The starting design was a nanobody that had no dependable modelled position on its target, the chromosomal replication initiator protein DnaA from Actinomycetota.

The target sequence, possibly a single domain of the protein: MELAEIKSRWNDVLDLLERENRVAWLAFFDARLVSLNESELKLSFIDAEKLSGAHNYAQVRKDSHRHALEAAIEEIFGVSIVIITE

The starting nanobody: EVQLVESGGGLVQPGGSLRLSCAASGFTLSNIVNAWYRQAPGKGRELVAGISTDGFTRYADSVKGRFTISRDNAKNTLYLQMNSLRPEDTAVYYCAAIELDEERDYISGDYWGQGTLVTVSS

Folding the sequences together gives this model.
Amino acid sequence: MELAEIKSRWNDVLDLLERENRVAWLAFFDARLVSLNESELKLSFIDAEKLSGAHNYAQVRKDSHRHALEAAIEEIFGVSIVIITE
Amino acid sequence: EVQLVESGGGLVQPGGSLRLSCAASGFTLSNIVNAWYRQAPGKGRELVAGISTDGFTRYADSVKGRFTISRDNAKNTLYLQMNSLRPEDTAVYYCAAIELDEERDYISGDYWGQGTLVTVSS
Repeated sequence: MELAEIKSRWNDVLDLLERENRVAWLAFFDARLVSLNESELKLSFIDAEKLSGAHNYAQVRKDSHRHALEAAIEEIFGVSIVIITE
Repeated sequence: EVQLVESGGGLVQPGGSLRLSCAASGFTLSNIVNAWYRQAPGKGRELVAGISTDGFTRYADSVKGRFTISRDNAKNTLYLQMNSLRPEDTAVYYCAAIELDEERDYISGDYWGQGTLVTVSS
């Protein structure tokens, strides 16, 4: 599986995540897909430094929310992917 | 009082453009995730576009390249610029703002406007 294949259906993954776990969806809503290597999908976020007073959702990217995203990916693509965040 | 008020909807011909506005009062839009949703008659509500606190934008595949979400922080107002409109874009468009309580892992604020109707028809 190539990164482009995941990118082409990423909205399907996020729509499923929103339906099943809206907190996890908010945590990963703005993820940028960086690379896919050996079933490890690397995500990046443009979280501003915590200097603006805006909510920073990085602290809710816990194991349970990450696992919800991995489950959504597996449902859409039928393959097991592990999420790595920068 | 927390309020989101949409405006800018109306009747437009295919290929035309509209700009929707969503004025927020009682809270600061840029502190939370903002989005536009739409609901066509007889169908479920769908996400059209979203904007994060840091300004990252995401679009439904059906509107990419035609719609642009933006936020004017000084006016506390969210916009949706809709270009190259099609009959299938006909829907009530809703402004939404969603606040997450990071420490308690739940949505602490889920704010919606009343909706503004967009009709794309000859």

All structures and changes in binding were computed rather than measured, and reflect how a predictive model judged each variant's interface. Residues are numbered sequentially along each chain, without an antibody numbering scheme. Each candidate was made from the working design, the best nanobody so far, and compared with it.

## Candidate 1

Replacements in two of the binding loops, Ser52 to Glu in CDR2 and Ile107 to Trp in CDR3, lowered predicted affinity. They added a negative charge and a large ring, but neither design could be placed reliably, so no contacts explained the loss. Both were dropped.

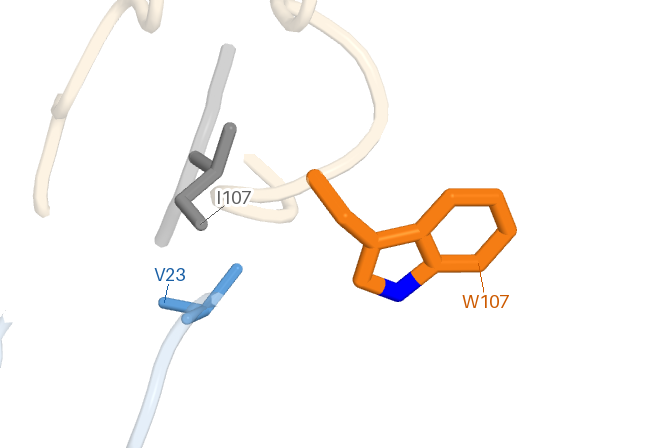
Ile107 to Trp near target Val23, with the old binder laid onto the new pose, the old side chain gray, the new one orange and target residues blue. In every panel, a dashed line is a polar contact in that particular model; only those that persist from model to model count as bonds in the text.

## Candidate 2

With Phe56 to Met in CDR2, the modelled interaction got weaker. A flexible chain took the place of an aromatic ring, but the binder's position remained too uncertain to suggest a cause. The starting design was kept.

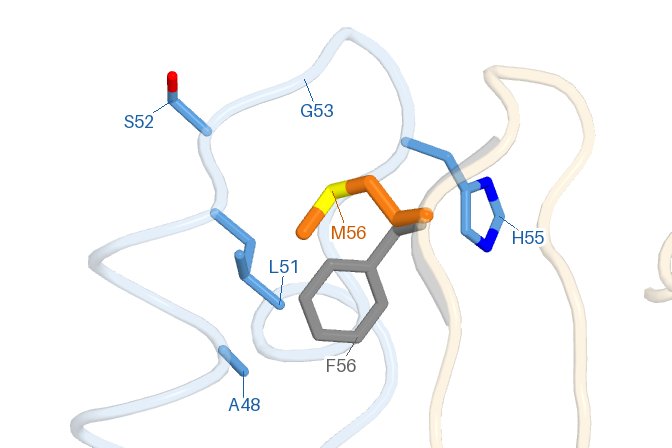
Phe56 to Met near target Ala48, Leu51 and His55, with the old binder laid onto the new pose.

## Candidate 3

Arg58 to Leu in CDR2 came with Asp105 to Thr in CDR3, and predicted affinity fell. Each removed a charge, although without a settled pose neither could be tied to a target partner. Neither was retained.

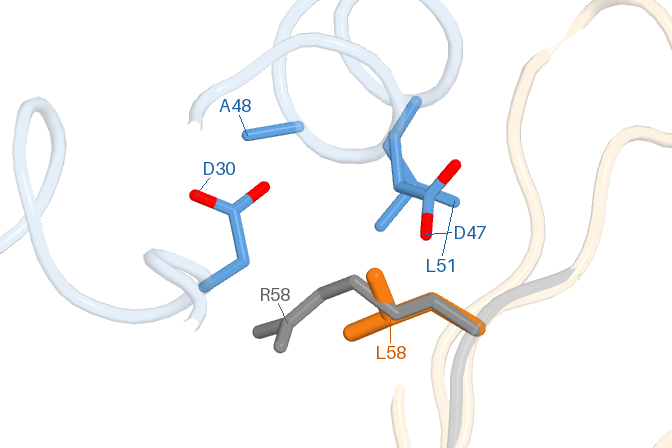
Arg58 to Leu near target Asp30, Asp47 and Leu51, with the old binder laid onto the new pose.

## Candidate 4

Val33 to Met in CDR1 came with Ser52 to Asn in CDR2, and predicted affinity rose sharply. The binder now took a well-defined position, with Met33 against target Leu26 and Phe29, and Asn52 also against Phe29. Methionine's longer chain plausibly suited this hydrophobic patch, but the gain belonged to the pair. This became the working design.

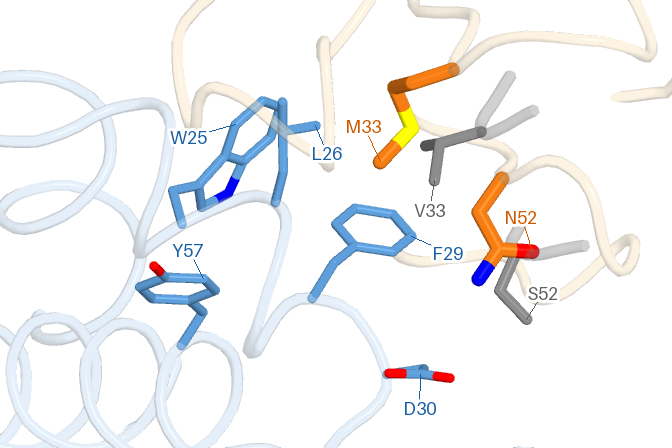
Val33 to Met and Ser52 to Asn beside target Trp25, Leu26, Phe29 and Asp30.

## Candidate 5

Asp110 to Glu in CDR3 made the modelled interaction much weaker. Asp110 had formed a salt bridge with Arg22 on a target helix, whereas the variant had no reliable pose. Glutamate keeps the charge but adds a methylene group, which suggested that the bridge depended on reach and geometry. Aspartate stayed.

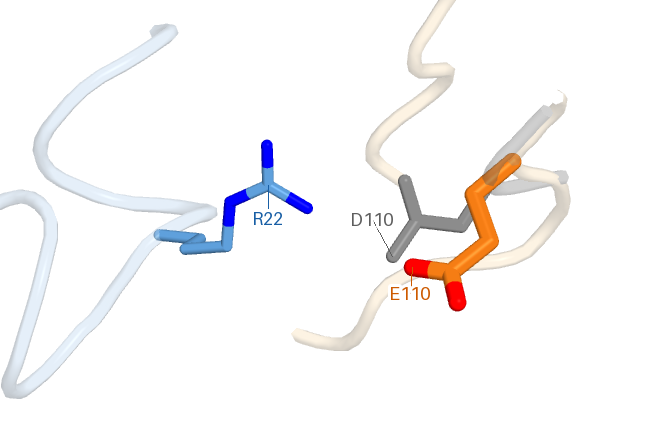
Asp110 to Glu beside target Arg22, with the variant superimposed on the earlier pose.

## Candidate 6

After Asn52 to Ser in CDR2 and Leu100 to Tyr in CDR3, predicted affinity was far lower. Asn52 had rested on target Phe29 and Leu100 on target Val23 and Leu26; now the binder's placement was uncertain. Serine may have been too short, or tyrosine too bulky. The pair was discarded.

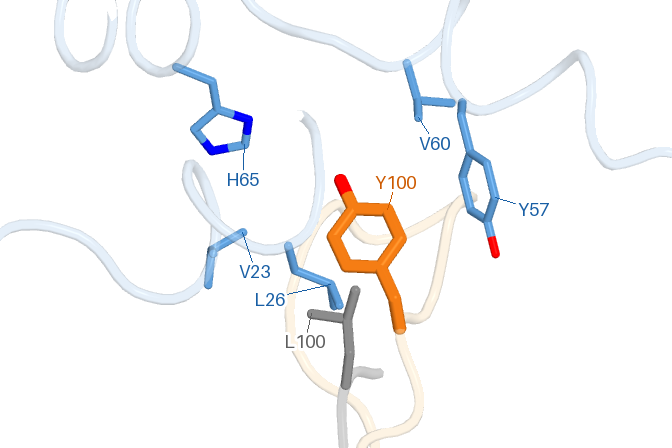
Leu100 to Tyr among target Val23, Leu26, Tyr57 and Val60.

## Candidate 7

Tyr106 to Ile and Asp110 to Glu, both in CDR3, lowered predicted affinity steeply. Tyr106 had only grazed target Val23, while Asp110 had paired with target Arg22. The defined pose vanished, as it had with Glu110 alone, so this rejected candidate said little about position 106.

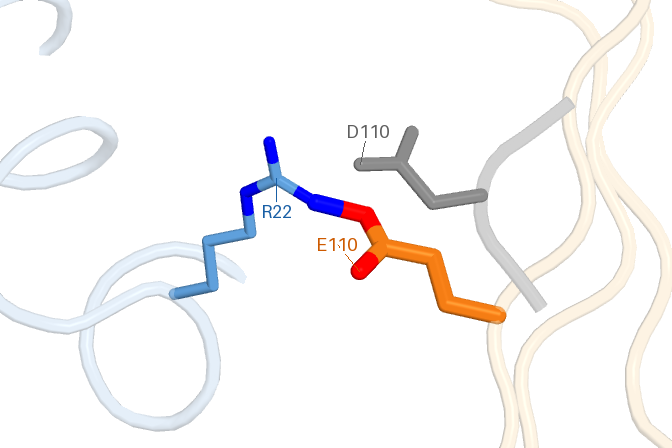
Asp110 to Glu next to target Arg22.

## Candidate 8

Glu103 to Met in CDR3 left the modelled interaction far weaker. Glu103 had no consistent partner on the target, yet the variant could no longer be placed with confidence. The contacts did not explain this, though loop shape or overall charge might have mattered. Glutamate was kept.

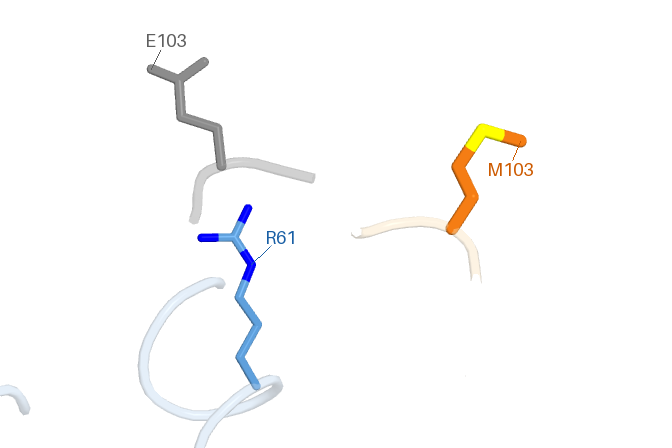
Glu103 to Met near target Arg61, with the variant superimposed on the earlier pose.

## Candidate 9

With Ile107 to Phe in CDR3, predicted affinity fell a long way. Ile107 had lain against target Val23, and the variant had no settled position. Both side chains are hydrophobic, so shape was the likelier problem: a broad ring may not have fitted where a branched chain did. Isoleucine remained.

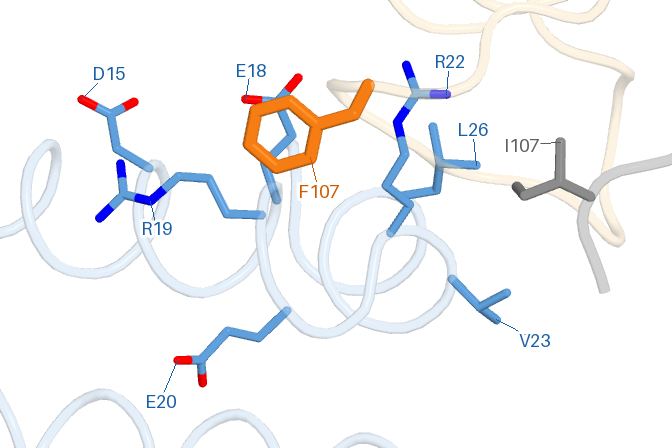
Ile107 to Phe near target Arg22, Val23 and Leu26, with the variant superimposed on the earlier pose.

## Candidate 10

Arg58 to Trp in CDR2 and Leu100 to Phe in CDR3 gave much lower predicted affinity. Arg58 had packed against target Leu14 and Phe29 and hydrogen-bonded to the backbone of Phe29 and Ala31, a pattern tryptophan would struggle to copy. Leu100, on target Val23 and Leu26, again gave way to a ring. Either replacement could have cost the binder its defined pose, and neither was kept.

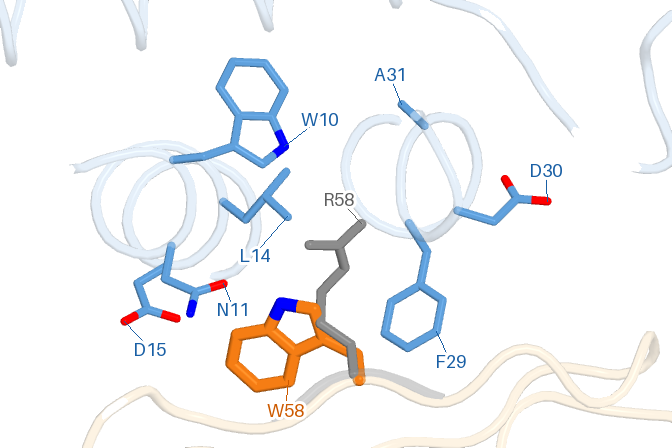
Arg58 to Trp near target Leu14, Phe29 and Ala31, with the variant superimposed on the earlier pose.

## Candidate 11

With Asn31 to Ile in CDR1 and Asp54 to Ser in CDR2, the modelled interaction got stronger. Asp54 had held its negative charge close to target Asp30. Neutral Ser54 only brushed that residue, and the binder's Asn52 gained a hydrogen bond to it. Binder position 31 made no steady contact before or after, so relief of repulsion was the likelier explanation, although it was not isolated. Both replacements entered the working design.

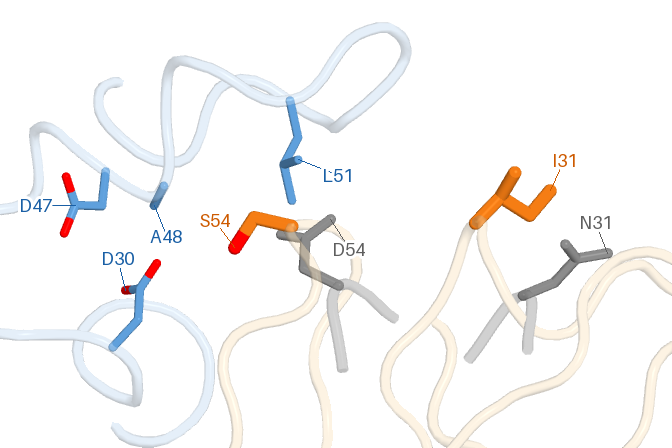
Asp54 to Ser and Asn31 to Ile, shown with target Asp30, Asp47, Ala48 and Leu51.

## Candidate 12

Phe56 to Gly in CDR2 caused a large fall in predicted affinity. The ring had covered Phe29 and Asp30 in a target loop, and without it the binder had no dependable placement. Lost packing, perhaps compounded by glycine's flexible backbone, was the probable cause. Phenylalanine stayed.

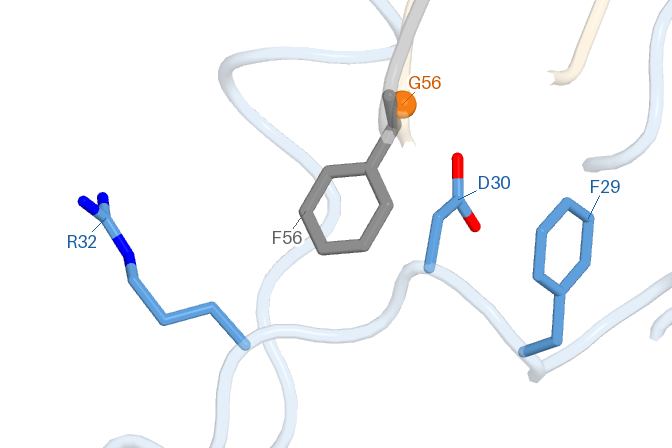
Phe56 to Gly beside target Phe29, Asp30 and Arg32.

## Candidate 13

When Met33 to Val in CDR1 accompanied Phe56 to Gly in CDR2, predicted affinity was far lower. Val33 still met target Leu26 and Phe29 but missed Trp25, which methionine had reached, and Gly56 hardly met target Phe29 and Asp30. Glycine alone had already brought a large loss, so valine's share was unclear. Both were set aside.

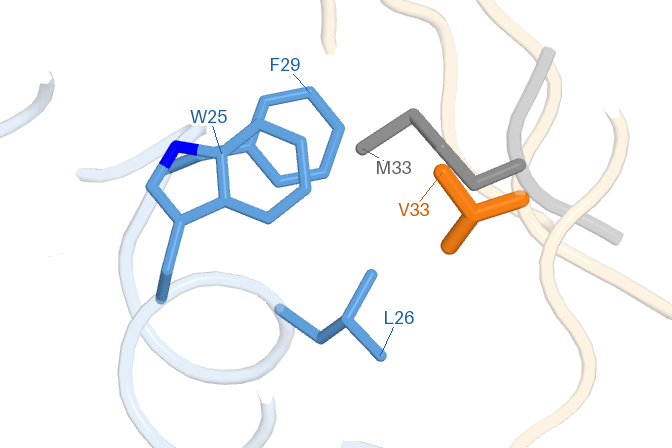
Met33 to Val beside target Trp25, Leu26 and Phe29.

## Candidate 14

Phe56 to Tyr in CDR2 and Arg104 to Leu in CDR3 weakened the modelled interaction. Tyr56 preserved the packing against target Phe29 and Asp30. Where Arg104 had no regular partner, Leu104 lay against target Val60 and hydrogen-bonded through its backbone to target His65. The added contacts thus gave no account of the loss, and the pair was dropped.

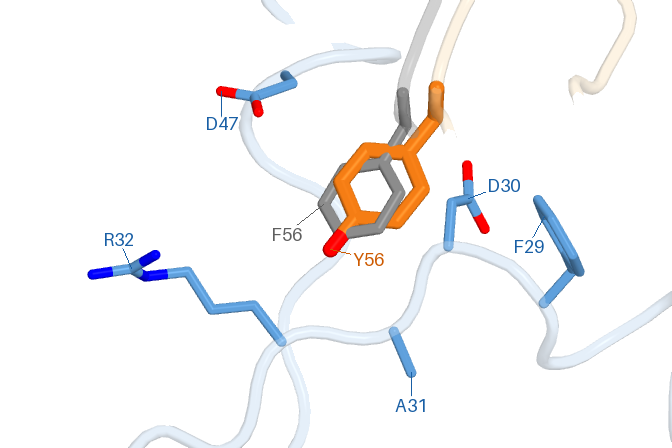
Phe56 to Tyr near target Phe29, Asp30, Arg32 and Asp47.

## Candidate 15

Following Phe56 to Arg in CDR2 and Ile98 to Glu in CDR3, predicted affinity fell heavily. Phe56 had rested on target Phe29 and Asp30, and Ile98 on target Arg22. The new charges looked complementary to Asp30 and Arg22, yet no reliable pose emerged, suggesting that nonpolar packing mattered more at one or both sites. The working design stood.

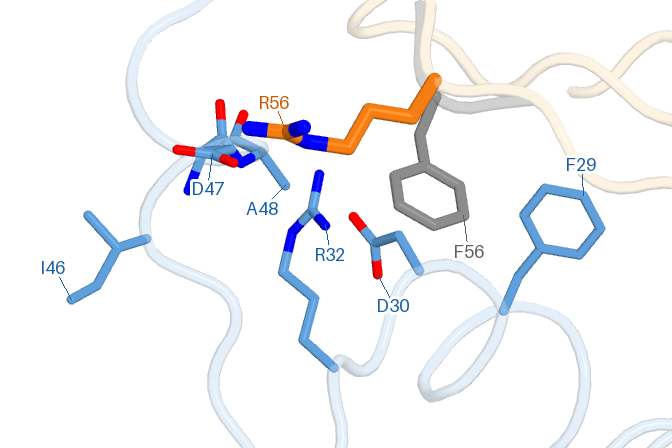
Phe56 to Arg near target Phe29, Asp30 and Ile46, with the variant superimposed on the earlier pose.

## Candidate 16

Ile32 to Ala in CDR1 raised predicted affinity. Neither residue touched the target consistently, so direct contacts did not explain the gain. The smaller side chain may have let the loop settle more favorably beside the interface. Ala32 joined the working design.

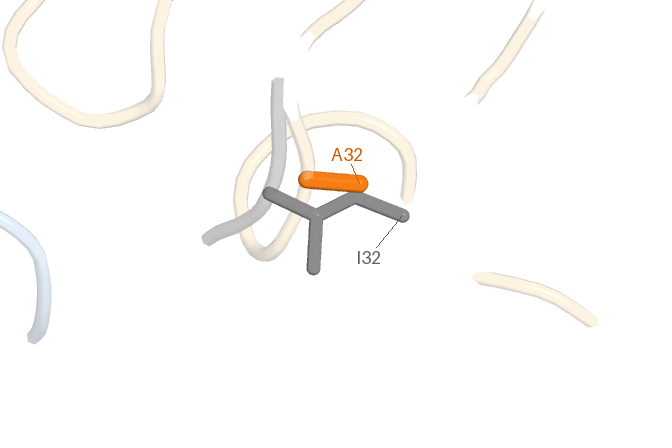
Ile32 to Ala, with no target residue close enough to be drawn.

## Candidate 17

Thr53 to Pro and Phe56 to Ile, both in CDR2, made the modelled interaction much weaker. Phe56 had by now spanned target Phe29, Asp30 and Ile46, whereas Ile56 kept only Asp30. Position 53 traded a glancing contact with target Lys50 for one with Tyr57. In the binder's framework, Tyr37 gained a hydrogen bond to target Arg22 and Leu47 met target Trp25. These apparently failed to offset the missing ring or proline's constraint on the loop, and neither replacement was retained.

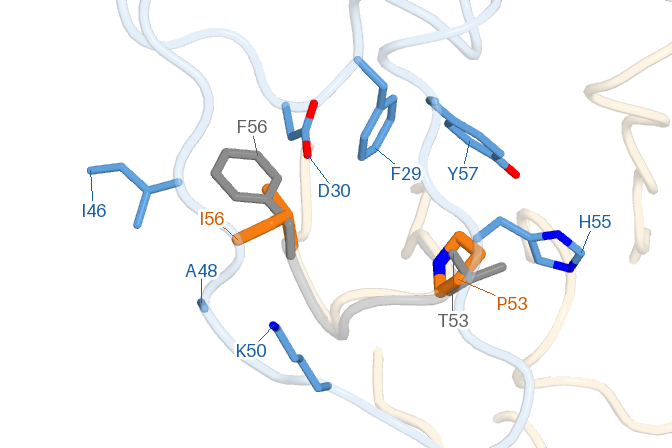
Phe56 to Ile and Thr53 to Pro among target Phe29, Asp30, Ile46, Lys50 and Tyr57.

## Candidate 18

Met33 to Phe in CDR1 and Leu100 to Ile in CDR3 left predicted affinity essentially unchanged. Phe33 added target Trp25 to the contacts with Leu26 and Phe29. Ile100 left target Val23 and Leu26 for Tyr57, and the binder's Phe56 lost target Ile46. Gains and losses may have cancelled, and the working design was kept.

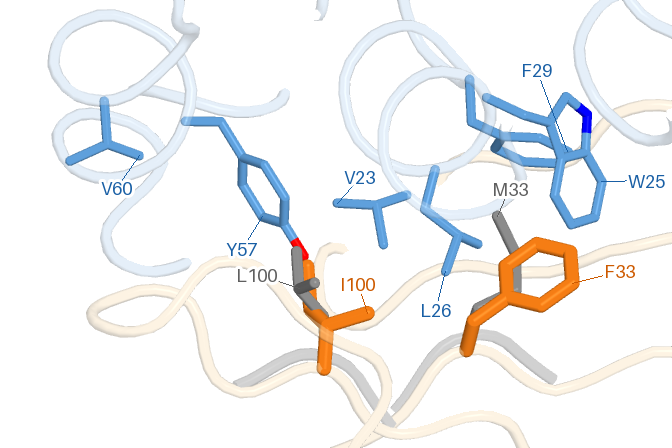
Met33 to Phe and Leu100 to Ile among target Val23, Trp25, Leu26, Phe29 and Tyr57.

## The resulting interface

The best design was candidate 16, with far higher predicted affinity than the start and a confidently modelled interface. It carried Asn31 to Ile, Ile32 to Ala, Val33 to Met, Ser52 to Asn and Asp54 to Ser.

Its sequence: EVQLVESGGGLVQPGGSLRLSCAASGFTLSIAMNAWYRQAPGKGRELVAGINTSGFTRYADSVKGRFTISRDNAKNTLYLQMNSLRPEDTAVYYCAAIELDEERDYISGDYWGQGTLVTVSS

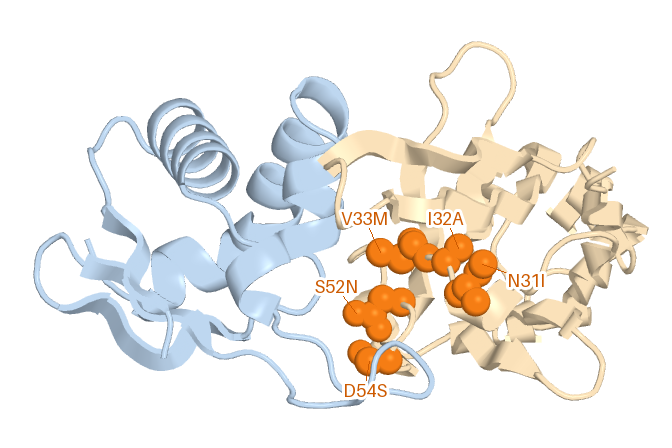
The whole final complex, with the target pale blue, the binder pale orange and side chains that differ from the start as orange spheres.

The predictions favored a binder that covered target Val23, Leu26 and Phe29 with well-fitted side chains: methionine at 33, phenylalanine at 56, and branched aliphatic residues at 100 and 107. Phenylalanine at 33 was tolerated alongside Ile100.

Around this patch they favored closely matched polar groups, with Asn52 bonding to target Asp30, Arg58 to the target loop's backbone, and the short Asp110 to target Arg22, against which Ile98 also packed. At the edges, Tyr37 met target Glu18, Tyr59 and Asp61 met target Asn11, Glu102 met target Val60, and Asp105 met target Lys62 and His65, although none of these was tested alone. Away from direct contact, alanine was preferred at 32 and glutamate at 103.

The predictions argued most directly against stripping the side chain from position 56, lengthening the acid at 110 or putting a ring at 107. Less certainly, because the evidence came from paired replacements, they favored avoiding an aromatic residue at 100 and keeping position 54 neutral beside the target's acidic Asp30.